Interviewer: The target is ADP-ribose pyrophosphatase from Gammaproteobacteria.

Its sequence: MTDDAKKIELLKTHRAYDGFFKIDQLTFRHTLFEGGWSPVIERELFGRGEAVIVLLYDLKAEVVVLIEQCRAGALQHATLKNHQAWLIEPVAGMVEAGESNLVACKREAFEEAGVTHAEFEYICQFYPSPGGSDEILYLYAAEVDSESLPDYAGEASEVEDIRLIKMPFSQAKSKLMKAEFNVASTIIALQWLLFQKIEKSR

The starting nanobody: QVQLQESGGGLVQAGGSLRLSCAASGSDISKYLITWYRQAPGKQREWVATMNSLGQTIYASSVEGRFTLSRDNAKNTVYLQMNSLKPEDTAVYYCNLKRLGVEYWGQGTQVTVSS

Designer: All the structures and binding outcomes here are computed predictions, and none is a measurement.

Interviewer: Numbering sequentially along each chain, what does L33V in the nanobody's CDR1 do?

Designer: It is predicted to weaken binding. Leucine rests against the target's E111 and V159. Valine keeps V159 and picks up E158 but lets go of E111, while the binder's L100 loses the target's E160. The shorter side chain probably cannot span the gap between helix and loop. The starting design remains the baseline.

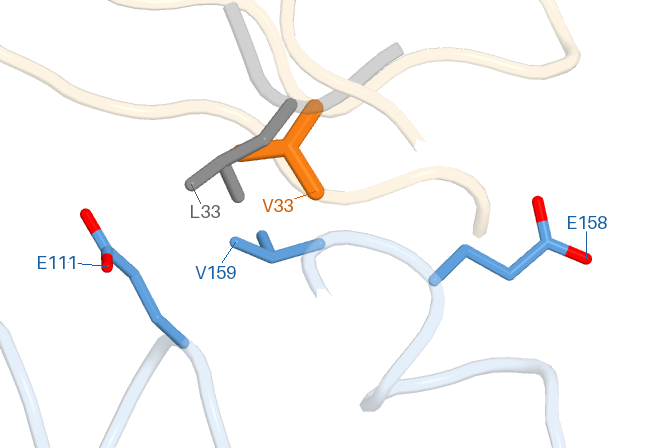
L33V beside the target's E111, E158 and V159, with the old side chain gray, the new one orange and target residues blue. In every panel, a dashed line is a polar contact in that particular model; the text counts only contacts that most of the models share.

Interviewer: What about M51G+S53T, both in CDR2?

Designer: The predicted effect is positive, and this mutant becomes the baseline. Before and after, position 51 only grazes the target's F110, and position 53 its V159, so the contacts don't explain the gain. Glycine allows more backbone shapes and threonine adds a methyl group, but neither change can be credited separately.

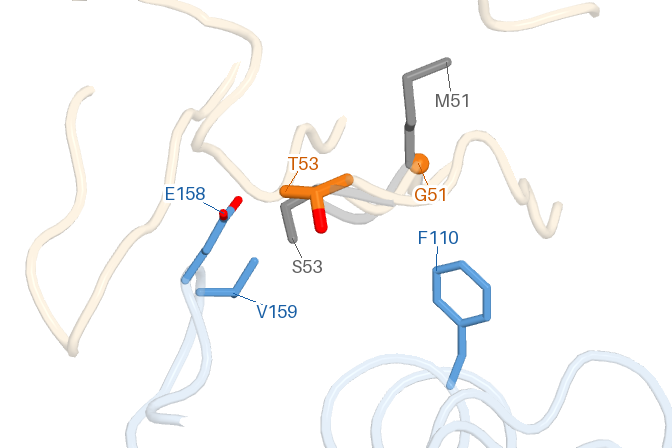
M51G+S53T with the target's F110, E158 and V159.

Interviewer: How does R99F in CDR3 fare?

Designer: The predicted effect is negative. Either side chain just brushes the target's E158 and V159, and the binder's K98 gains contact with V159. That target loop is rich in acidic residues, so giving up a positive charge nearby may be the cost.

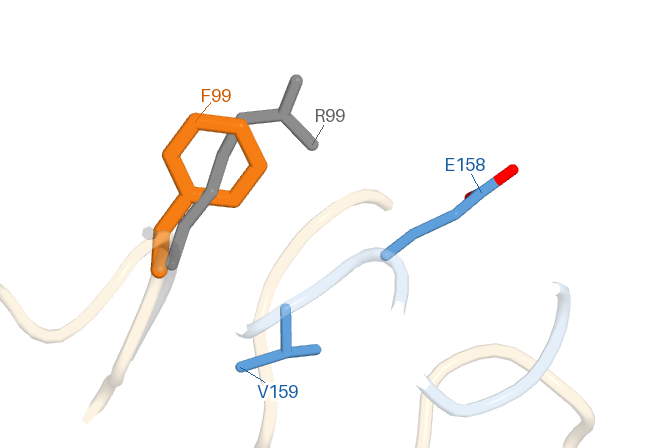
R99F near the target's E158 and V159.

Interviewer: And S30K+N52Y, spanning CDR1 and CDR2?

Designer: That pair is predicted to weaken binding sharply, leaving no reliable pose. In the baseline, S30 makes no lasting contact, while N52 lies against the target's F110. A tyrosine ring might crowd that spot, though the added lysine could also contribute.

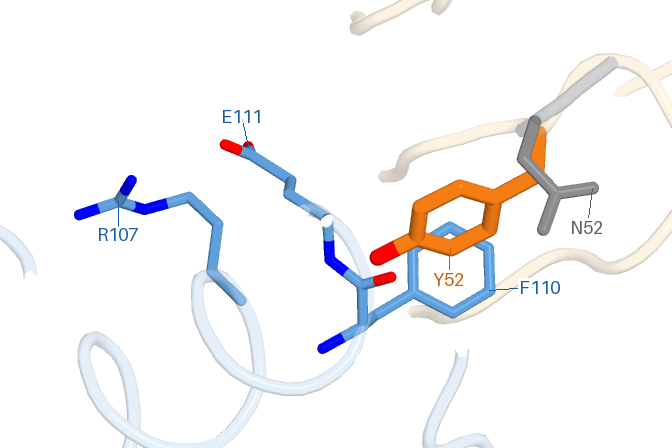
N52Y laid onto the baseline pose, with the target's R107, F110 and E111.

Interviewer: What happens with N52A+T57I, within CDR2?

Designer: The predicted effect is strongly negative, and the nanobody cannot be placed with confidence. Alanine removes the amide that meets the target's F110, and isoleucine replaces a threonine that hardly reaches that ring. Asparagine side chains often brace a loop, so CDR2 may lose its shape, but the two changes are entangled.

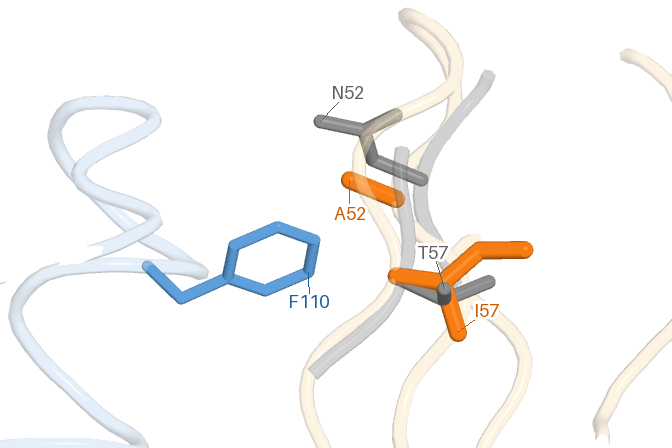
N52A+T57I superimposed on the baseline pose beside the target's F110.

Interviewer: Take K31P+I58L, in CDR1 and CDR2.

Designer: It is predicted to weaken binding greatly. Leucine at 58 touches the same target residues as isoleucine: K106, F110 and T116. Position 31 moves from skimming the target's V159 to skimming S157 and E158. The binder's L100 gains a backbone hydrogen bond to the target's E158, while the binder's E64 loses its salt bridge to K106. Proline may distort CDR1, or leucine may fit less snugly; the contacts don't settle it.

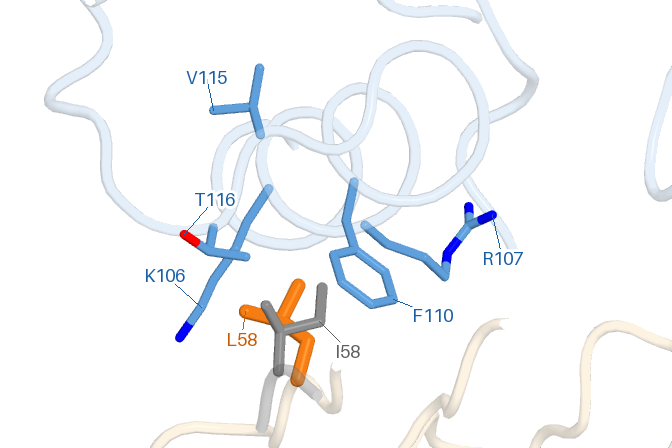
I58L among the target's K106, R107, F110, V115 and T116.

Interviewer: Where does T57W+R99K lead?

Designer: To a large negative predicted effect, with no dependable pose. Both original residues sit at the fringe, T57 by the target's F110 and R99 by its E158 and V159. Lysine preserves the charge, which makes the bulky tryptophan a suspect, but lysine also lacks arginine's reach and hydrogen-bonding pattern.

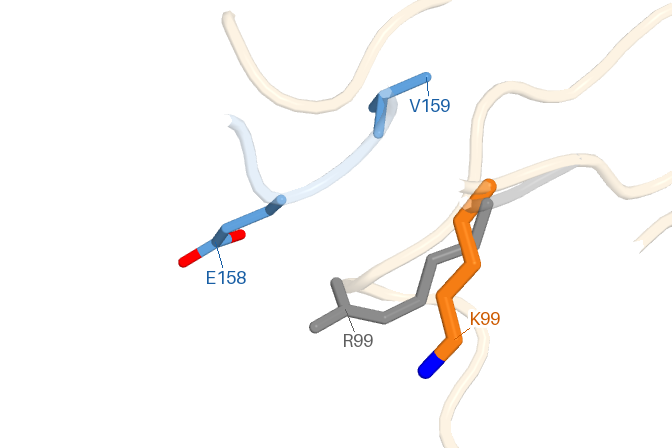
R99K laid onto the baseline pose near the target's E158 and V159.

Interviewer: What is the prediction for L33A+T57D?

Designer: This mutant is predicted to weaken binding severely, and its placement is uncertain. Alanine removes most of the side chain that reaches the target's E111 and V159, a plausible cost given the valine result. Aspartate also puts a charge near the target's F110, so the blame may be shared.

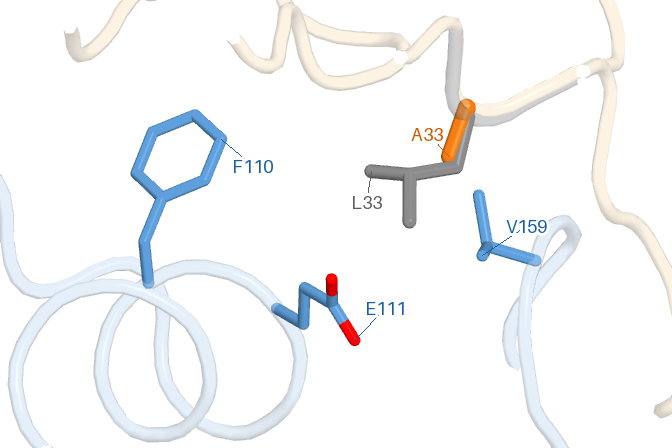
L33A overlaid on the baseline pose, with the target's F110, E111 and V159.

Interviewer: And L33R alone?

Designer: The predicted effect is heavily negative. Where leucine lay against the target's E111 and V159, arginine forms a salt bridge with E111 but also comes close to the target's positive R107. The pose shifts. The binder's T53 gains hydrogen bonds to the target's E155 and A156, and I58 reaches R107. Meanwhile, framework Q44 leaves the target's A97 and G98, and W47 leaves K106. The salt bridge apparently cannot repay the repulsion and lost packing.

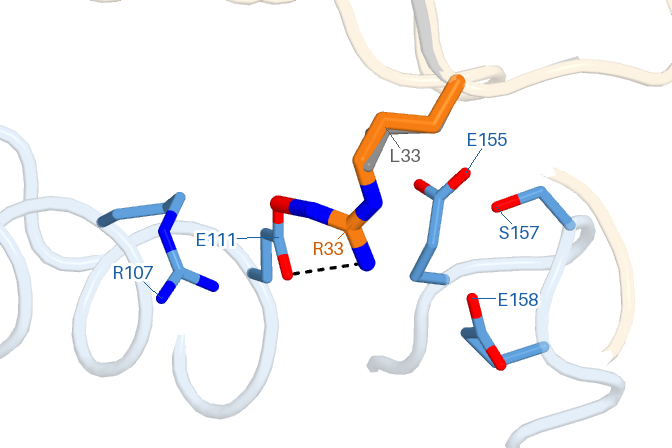
L33R with the old binder laid onto the new pose, beside the target's R107, E111, E155, S157 and E158.

Interviewer: What does N52R do in CDR2?

Designer: By itself it is predicted to weaken binding drastically, and no convincing pose emerges. A long, charged side chain replaces the compact, neutral one against the target's F110. Together with the tyrosine and alanine mutants, this suggests a need for asparagine's particular size and polarity, although only this mutant isolates the position.

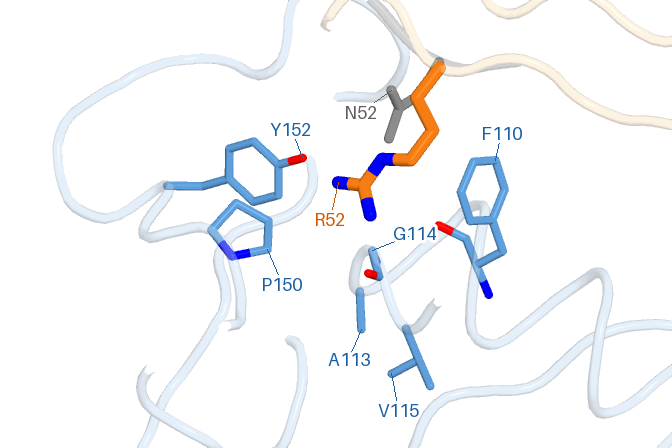
N52R placed on the baseline pose, with the target's F110, A113, G114, V115, P150 and Y152.

Interviewer: How about Q56R+I58V, in the same loop?

Designer: Their predicted effect is very negative, with no trustworthy pose. In the baseline both residues lean on the target's F110 and T116, and I58 also meets K106. Valine shrinks that nonpolar cover, and arginine brings positive charge toward a helix that already carries the target's K106 and R107. Either could be responsible.

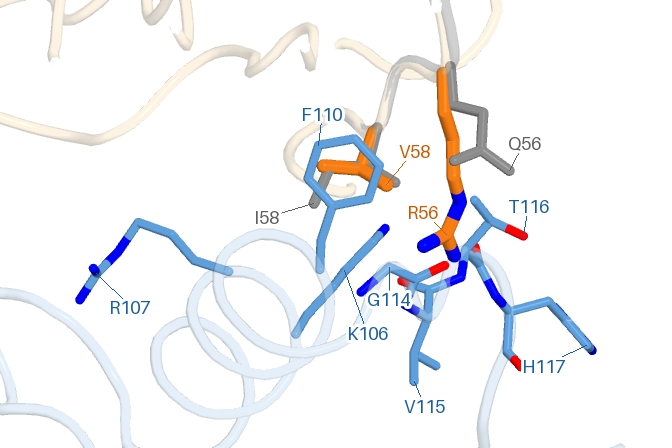
Q56R+I58V laid onto the baseline pose, with the target's K106, R107, F110, G114, V115, T116 and H117.

Interviewer: What comes of S30N in CDR1?

Designer: The predicted effect is about neutral, so the baseline stays. Neither serine nor asparagine holds a steady contact with the target, which probably explains why the exchange matters so little.

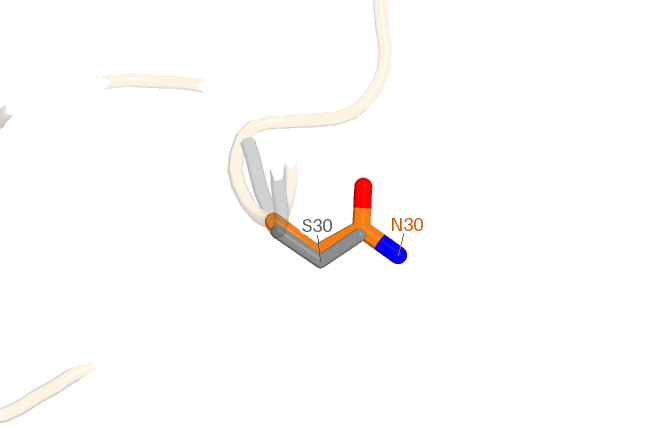
S30N, with no target residue close enough to draw.

Interviewer: And I58P in CDR2?

Designer: Proline there is predicted to weaken binding a great deal, and the complex has no well-defined pose. It removes the branched side chain that covers the target's K106, F110 and T116. It also constrains the backbone right beside the binder's Y59, whose backbone hydrogen-bonds to K106. Both packing and strand geometry may suffer.

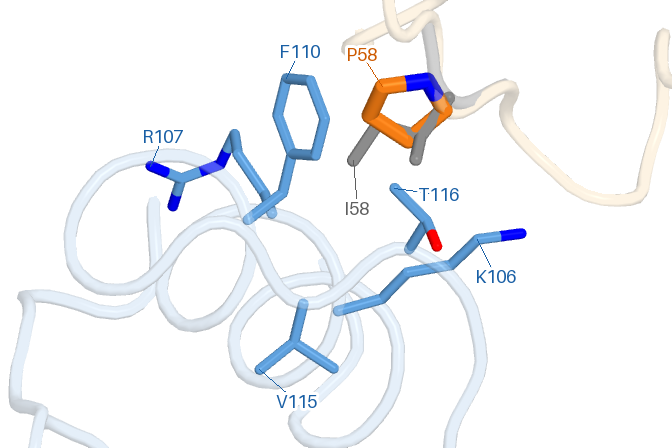
I58P superimposed on the baseline pose, with the target's K106, R107, F110, V115 and T116.

Interviewer: Next door, what does T57S do?

Designer: Predicted binding is essentially unchanged, and the baseline keeps its threonine. Serine makes the same glancing contact with the target's F110, while the binder's Q44 loses touch with the target's G98. Threonine's methyl group seems dispensable when the residue stays small and polar.

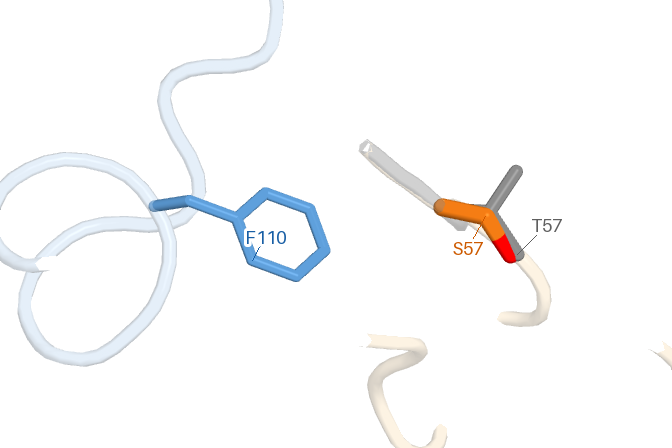
T57S beside the target's F110.

Interviewer: In CDR3, what about R99L+L100Q?

Designer: The predicted effect is negative, and large. Position 99 still only skims the target's E158 and V159. Glutamine at 100 keeps the backbone hydrogen bond to V159 but loses leucine's packing against the target's E160 and D161. The binder's K98 gains contact with V159, which evidently does not compensate.

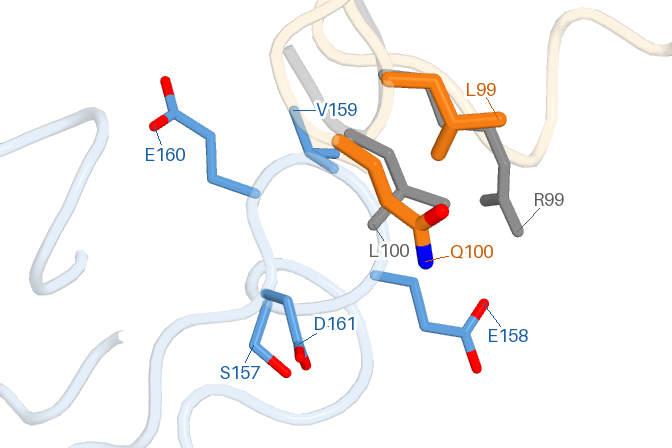
R99L+L100Q along the target's S157, E158, V159, E160 and D161.

Interviewer: And R99L without that partner?

Designer: It is predicted to weaken binding, though less than the pair. Leucine settles against the target's V159, which arginine only brushes, yet fares worse. As with phenylalanine, the missing charge near the acidic loop is a plausible reason. The comparison also suggests that L100Q adds a cost of its own.

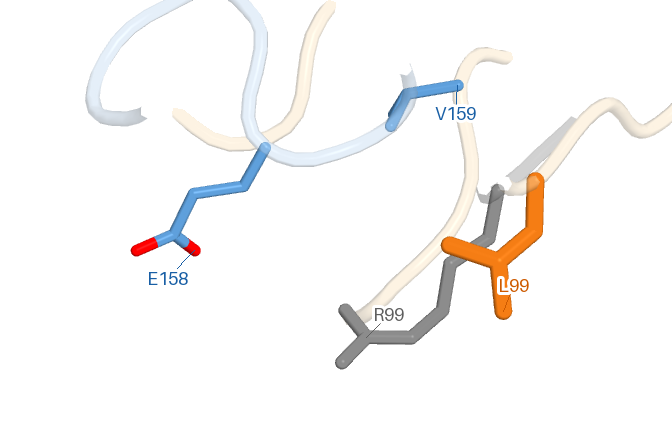
R99L next to the target's E158 and V159.

Interviewer: What does T50L in CDR2 do?

Designer: This change is predicted to strengthen binding, and it joins the baseline. Threonine touches only the target's F110, whereas leucine reaches R107, F110 and E111. It probably fills space between the aromatic ring and the nonpolar stems of those charged side chains. The binder's W47 gains a hydrogen bond to the target's E99, T53 meets E158, and G101 forms a backbone hydrogen bond with V159. The gain comes despite lost salt bridges from the binder's E64 and K98 to the target's K106 and E160, respectively.

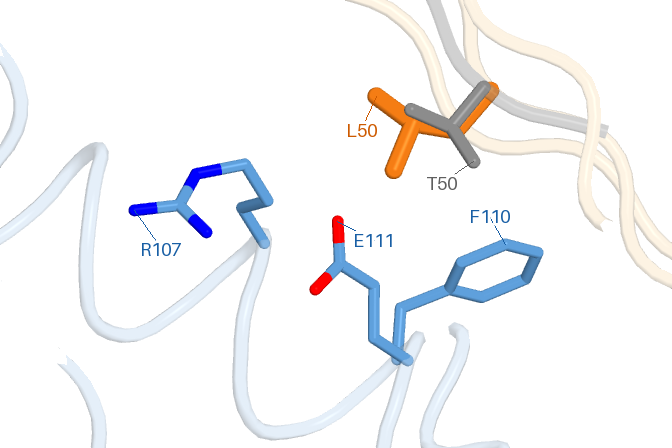
T50L with the target's R107, F110 and E111.

Interviewer: On that baseline, how does L33S fare?

Designer: Its predicted effect is strongly negative. Leucine here touches the target's F110, E111, E158 and V159, while serine holds no stable contact at all. The binder's Q44 also loses the target's A97, and the return of the salt bridge between the binder's E64 and the target's K106 does not rescue it. A small polar residue likely leaves a gap between helix and loop.

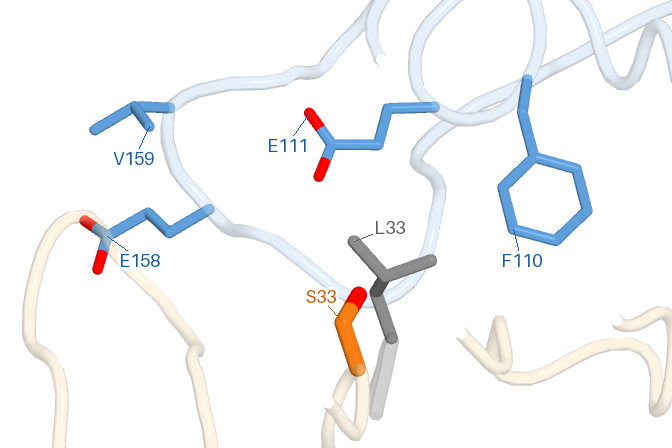
L33S with the target's F110, E111, E158 and V159.

Interviewer: Which design comes out best overall?

Designer: The one carrying T50L+M51G+S53T. It is predicted to bind far better than the start, with a confidently modelled interface.

Its sequence: QVQLQESGGGLVQAGGSLRLSCAASGSDISKYLITWYRQAPGKQREWVALGNTLGQTIYASSVEGRFTLSRDNAKNTVYLQMNSLKPEDTAVYYCNLKRLGVEYWGQGTQVTVSS

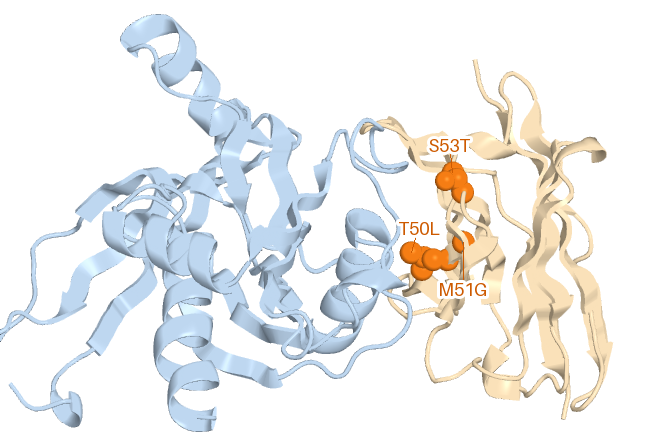
The whole final complex, with the target pale blue, the binder pale orange and side chains that differ from the start as orange spheres.

Interviewer: So what does this target want from a binder?

Designer: The predictions favor close, largely nonpolar packing around the target's F110 and the helix that carries it. On the binder, that means leucine at 50, leucine at 33 bridging to the target's V159, and isoleucine at 58. N52 is best kept, and Q56 adds cover over the target's F110 and T116. G51 and T53 are favored as a pair.

The framework takes part too: W47 lies along the target's V103, K106 and R107, Q44 meets its A97 and G98, and Y37 hydrogen-bonds to its E96. Against the target's acidic loop, the predictions favor arginine at 99 and leucine at 100, with the backbones of L100 and G101 bonding to V159.

The binder's positions 30 and 57 tolerate a small polar exchange. The predictions argue against shrinking or charging 33, arginine at 52, proline at 58, and replacing R99 with a hydrophobic residue. Gaining a salt bridge at the expense of packing does not pay in these models.